User: A lone tryptophan sits in the binding site of my target, a zinc finger/thioredoxin putative domain-containing protein from Gammaproteobacteria. How does my 94-residue minibinder meet this surface?

Target: MSNKRVMRWIGAGKSIATDPSVKVLCPVCQKVYLKVRDIPNENNPSEVERQMLCDKCGAFNVLRLTR

Starting binder: NNFLNKIPDSGVVRFMVNYITGVLENEPLDDEDFEDLLEVVGEFAEEYPRSELMKELFDKIRAKMIEDGASEKTMRRFERIQRRFLRLFRLLNQ

This is the structural model for those sequences.
């Protein structure tokens, strides 16, 4: 049953896409905030890879954003 | 007003589509699962009526619902949501 996790991940992505500093609980473990890190695309500087990582349980997802 | 950097190919829509596609490919789903997915997809369909990724996602969901034997009631809800999206998609992409 991963449906509530699916909803939480999508909500996290929406929030963090808007503001990378927003405090969002890990959608998997719900115990710590996701860590957010932007990795610029060196081949296309208008693009950024915004990583979302949980340091506690290792959950990970990525947004690909353009400026 | 730049809520999301997502016109026409929003990073949030791509994220949602990729995540749901992974769920569709890796798990058997029941009606409760489909109803939860349709709630999210329905919201995104209203927010991103021009998205080709959304159009493609509806096709993937339908195929999975058939494969996993979604109930007639759940399939009708899917079809109402998809029909509303496609009407707007066609109007806005002409």
């Amino acid at each position: 049953m991963s449906n509530k996790r699916v909803m939480r991940w999508i909500g996290a992505g929406k929030s963090i896409a808007t503001d990378p500093s927003v405090k969002v609980l890990c959608p998997v473990c719900q115990k710590v905030y996701l860590k957010v890190r932007d990795i610029p695309n060196e081949n296309n500087p208008s693009e950024v890879e915004r990583q979302m990582l949980c340091d506690k349980c290792g959950a990970f997802n990525v947004l690909r954003l353009t400026r | 007003n730049n809520f999301l950097n997502k016109i026409p190919d929003s990073g949030v829509v791509r994220f949602m589509v990729n995540y749901i596609t992974g769920v569709l490919e890796n798990e058997p789903l029941d009606d409760e699962d489909f109803e939860d997915l349709l709630e999210v997809v329905g919201e995104f369909a209203e927010e991103y009526p021009r998205s080709e990724l959304m159009k493609e996602l509806f096709d993937k969901i339908r195929a999975k619902m058939i494969e996993d034997g979604a109930s007639e009631k759940t399939m009708r809800r899917f079809e109402r949501i998809q029909r509303r999206f496609l009407r707007l998609f066609r109007l806005l992409n002409q």

Reply: Every structure and outcome here comes from computation, with no measured affinity behind it. In binder helix 1, F15 and Y19 lie against that tryptophan, target W9, and F15 also reaches the neighbouring strands. Both binder helices 1 and 2 cover the target helix running through V6, M7, I10 and K14.

User: What does F15H+D33F do?

Reply: It ranks worse than the start. Binder F15 originally contacts target W9, G13, M52, N61 and L63, while D33 in helix 2 hydrogen-bonds to target N3. The variant cannot be placed reliably, and neither edit can be blamed alone.

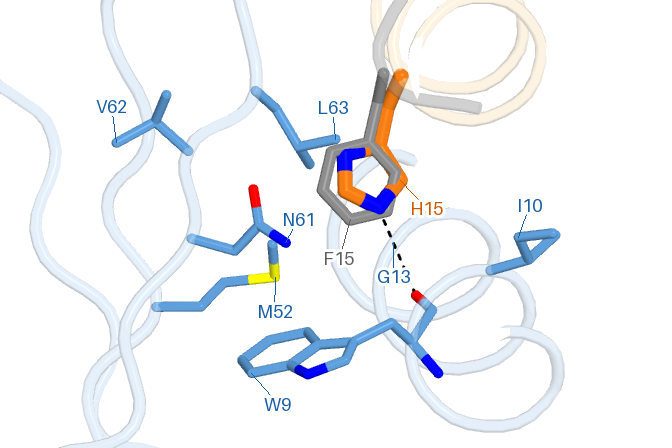
F15H is shown near target W9, M52 and L63, with the old side chain gray, the new one orange and target residues blue. These views use one predicted model apiece and draw its polar contacts as dashes; the text follows the consensus of the predictions, so the two can differ.

User: And Y19V?

Reply: Predicted binding is essentially unchanged, so the start remains the parent sequence. The binder shifts, and valine meets target I10 where tyrosine met V6 and W9. Binder D33 loses its hydrogen bond to target N3, and binder F44 leaves target K14. The aromatic ring appears dispensable.

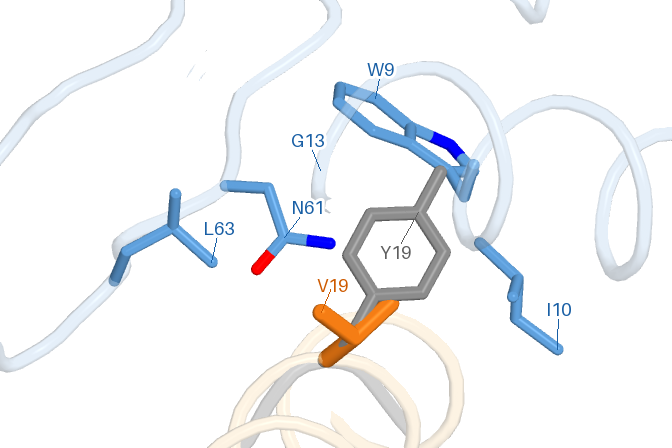
Y19V is shown near target W9, I10 and N61, with the old binder overlaid on the new pose.

User: What about V23L in helix 1?

Reply: Predicted affinity increases greatly, and this becomes the parent sequence. Leucine keeps valine's contact with target V6 and also reaches N3, so its extra length probably fills available space. Binder Y19 gains a hydrogen bond to target N61 and binder D36 a salt bridge to target K4, although binder V40 leaves target I10.

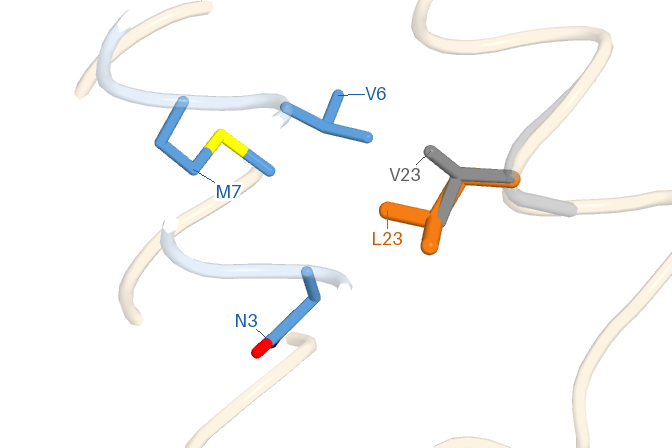
V23L is shown beside target N3, V6 and M7, with the old binder overlaid on the new pose.

User: How does D36N fare?

Reply: It is predicted to be deleterious. The neutral amide gives up this helix 2 position's salt bridge with target K4 and only grazes M7, suggesting that the negative charge matters.

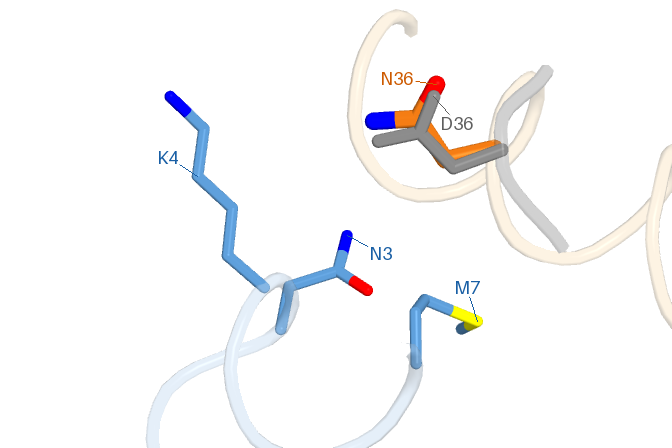
D36N appears with target N3, K4 and M7.

User: And next door, L37F?

Reply: It ranks far worse. Binder L37 rests against target M7, whereas the variant has no dependable placement. A rigid ring may be too bulky here, though there are no contacts to confirm that.

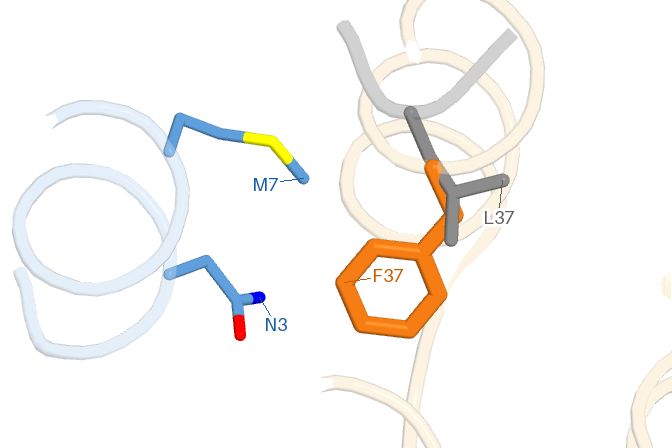
L37F appears with target N3 and M7.

User: What happens with V17I+Y19R?

Reply: Predicted binding is much improved, and both edits join the parent sequence. Binder position 17, in helix 1, makes no consistent target contact before or after. R19 keeps tyrosine's contact with target I10 and hydrogen bond to N61 but leaves V6 and W9, while binder V40 regains target I10. Arginine offers a nonpolar stem and a polar tip, yet the contacts do not clearly explain the gain, and neither edit is tested alone.

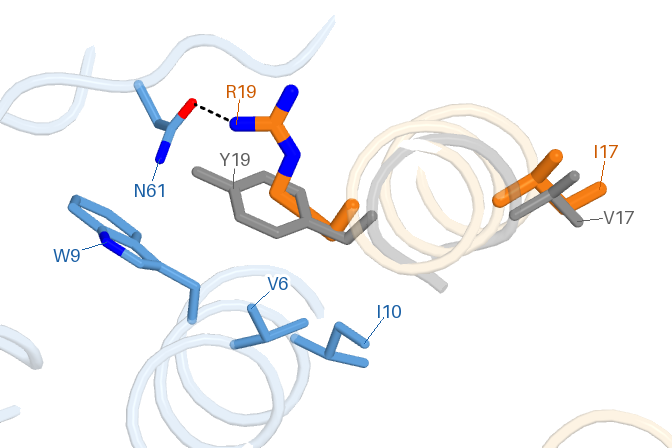
V17I+Y19R is shown with target V6, W9, I10 and N61.

User: What about F15W?

Reply: This variant is predicted to bind worse. The new ring adds target I10 and a hydrogen bond to N61 but loses M52 and V62, and binder V12 leaves target K14. Phenylalanine seems to fit the nonpolar strand residues better.

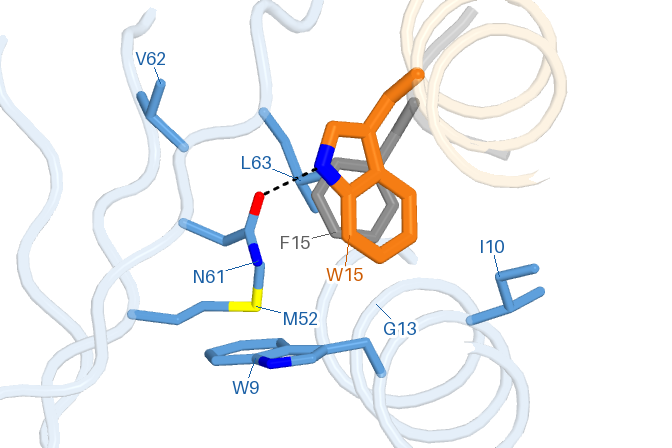
F15W is drawn among target W9, I10, M52, N61 and V62.

User: And L37Q?

Reply: It is predicted to be beneficial and enters the parent sequence. Leucine by now only brushes target M7; glutamine lies against it and hydrogen-bonds to target N3. Hydrogen bonds from binder R19 to target N61 and binder D33 to target N3 are lost. A flexible chain with a polar end plausibly suits this mixed surface better than leucine or phenylalanine.

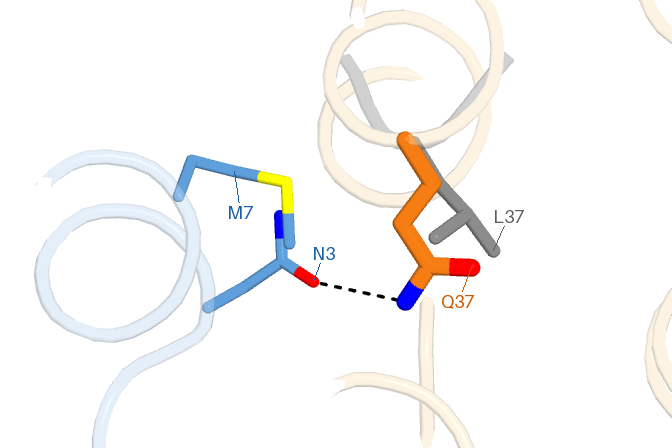
L37Q is drawn beside target N3 and M7.

User: How does F15L do?

Reply: Predicted affinity decreases sharply. Phenylalanine spans target M52, N61, V62 and L63, but leucine reaches only L63. Binder V12 and R19 also lose target A17 and I10, respectively. Leucine is probably too small to cover the strands.

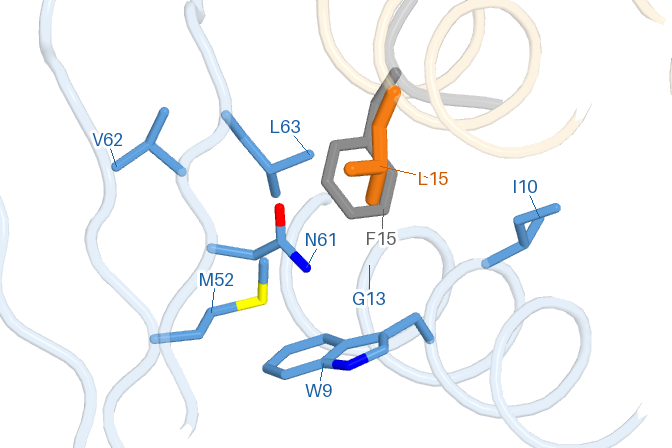
F15L appears with target M52, N61, V62 and L63.

User: What about E27L, in the loop between helices 1 and 2?

Reply: It ranks far worse. Glutamate only skims target M1, while leucine settles against N3. Despite some new contacts elsewhere, binder V12 loses target A17, binder F15 loses target V62, and binder E32 loses its salt bridge to target K4. The cost may lie in these indirect changes.

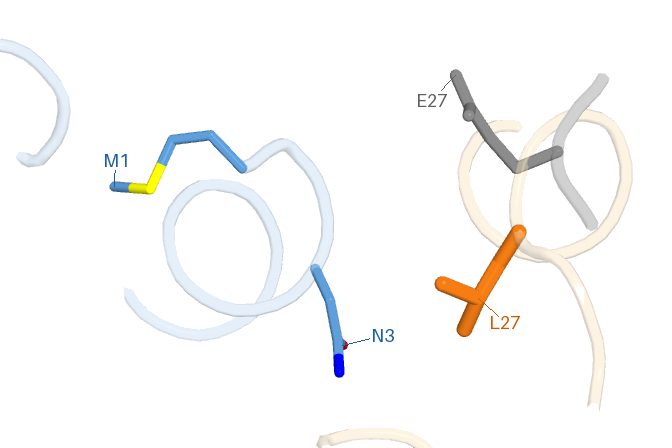
E27L is shown with target M1 and N3.

User: And E43R in helix 2?

Reply: The edit is predicted to be neutral and is not kept. Glutamate's salt bridge to target K14 disappears, and arginine finds no lasting partner. Binder E47 also pairs with that lysine, which may make E43 expendable.

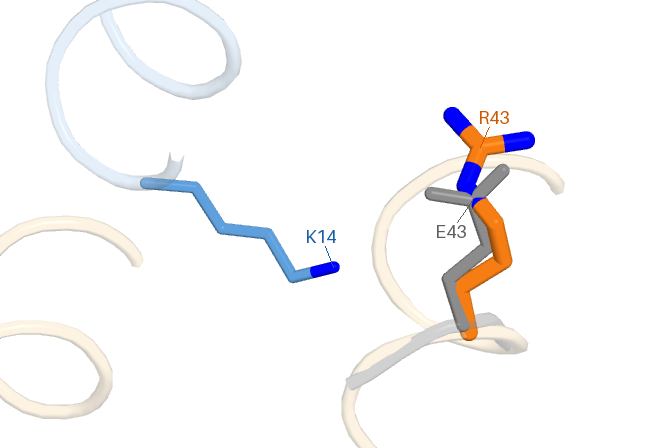
E43R is shown with target K14.

User: What does V12K do?

Reply: Predicted binding is greatly reduced. Valine in helix 1 sits against target K14 and A17, and the variant's placement is uncertain. A long, positive side chain may be crowded there or repelled by the target lysine.

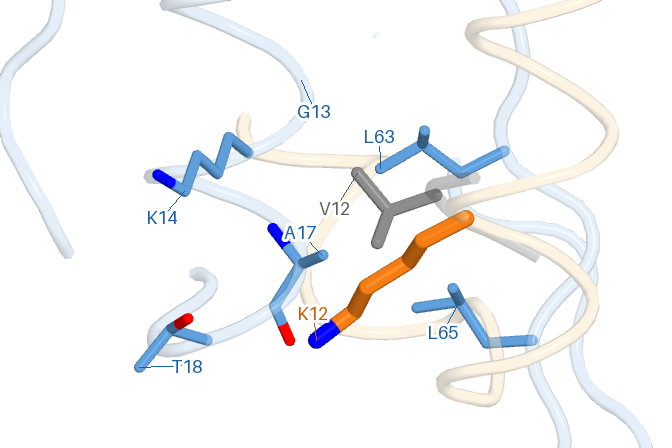
V12K is shown near target K14 and A17, with the variant overlaid on the earlier pose.

User: How about M16F+D36S?

Reply: The pair ranks worse. Binder position 16, in helix 1, touches target I10 either way, while S36 trades the salt bridge with target K4 for a hydrogen bond to N3. Binder E32 also loses K4, and binder V12 leaves target K14 and A17. Losing the charge echoes D36N, but M16F may contribute.

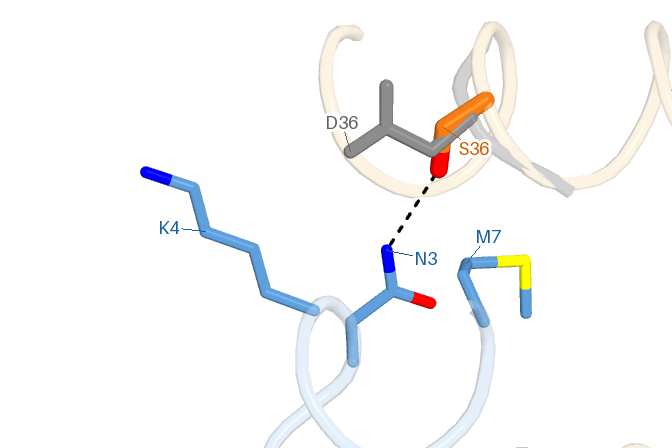
D36S appears with target N3, K4 and M7.

User: And D33L+E47A?

Reply: Together they are predicted to be strongly deleterious. Binder L33 still touches target N3 but lacks aspartate's backbone hydrogen bond, and A47 in helix 2 cannot keep the salt bridge to target K14. Binder E32 loses target K4 too. Lost charge pairing is a plausible cause, though the edits' shares are unknown.

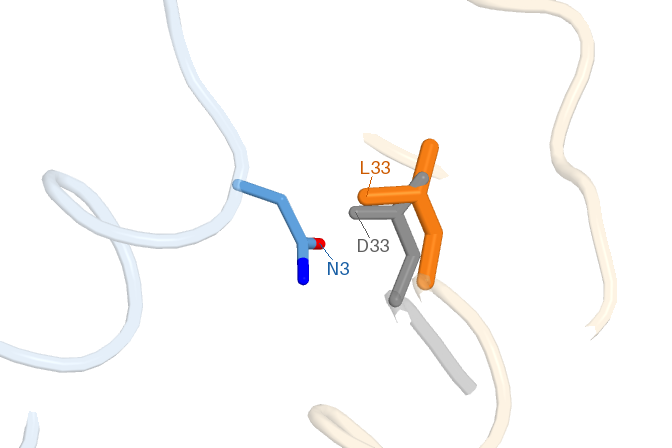
D33L is drawn beside target N3.

User: What about E27Y?

Reply: It is predicted to bind far worse. Glutamate's faint touch on target M1 gives way to no stable contact. As with E27L, binder F15 loses target V62 and binder E32 loses target K4, so the loop glutamate may help position the binder indirectly.

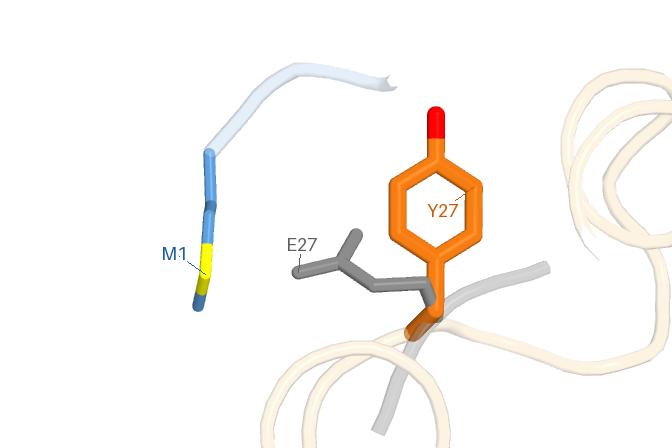
E27Y is drawn with target M1.

User: And D33Y?

Reply: Predicted affinity decreases. Tyrosine preserves both the packing and the backbone hydrogen bond with target N3, and binder D36 gains contacts with target N3 and K4. However, binder E32 again loses its salt bridge, suggesting that replacing D33 disturbs charge pairing nearby.

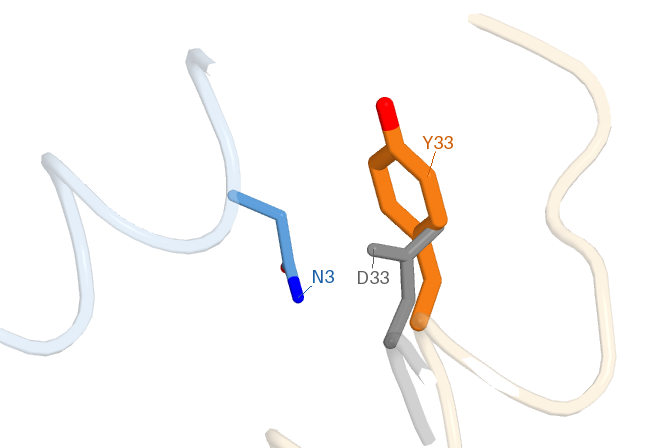
D33Y appears beside target N3.

User: Which design ranks best overall?

Reply: The one carrying V17I+Y19R+V23L+L37Q ranks far better than the start and has a confidently predicted interface.

Final binder: NNFLNKIPDSGVVRFMINRITGLLENEPLDDEDFEDQLEVVGEFAEEYPRSELMKELFDKIRAKMIEDGASEKTMRRFERIQRRFLRLFRLLNQ

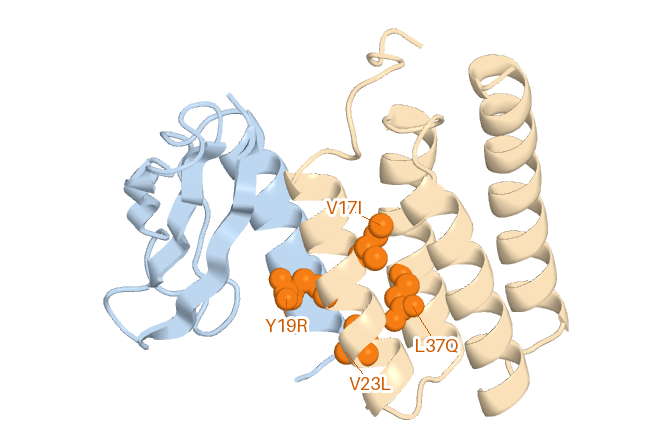
The final complex shows the target in pale blue and the binder in pale orange, with side chains changed from the start as orange spheres.

User: What does this target want from a binder?

Reply: The predictions favor a nonpolar core with acidic edges. Binder F15 covers the target strands at M52 and N61 to L63, and outranks both tryptophan and leucine. Along the target helix, binder M16, I20, V40, F44 and R19 gather around I10, while the small binder V12 meets K14 and A17. Near target N3, the predictions prefer leucine at binder position 23, against target V6, and glutamine at 37, against target M7. I17 and R19 are supported only as a pair.

At the edges, binder E32 and D36 pair with target K4, and binder E47 with target K14, where binder E43 seems optional. The predictions disfavor lysine at binder position 12, phenylalanine at 37, neutralizing D36, and replacing E27 or D33 with bulky uncharged residues, even when the direct contact is slight or preserved.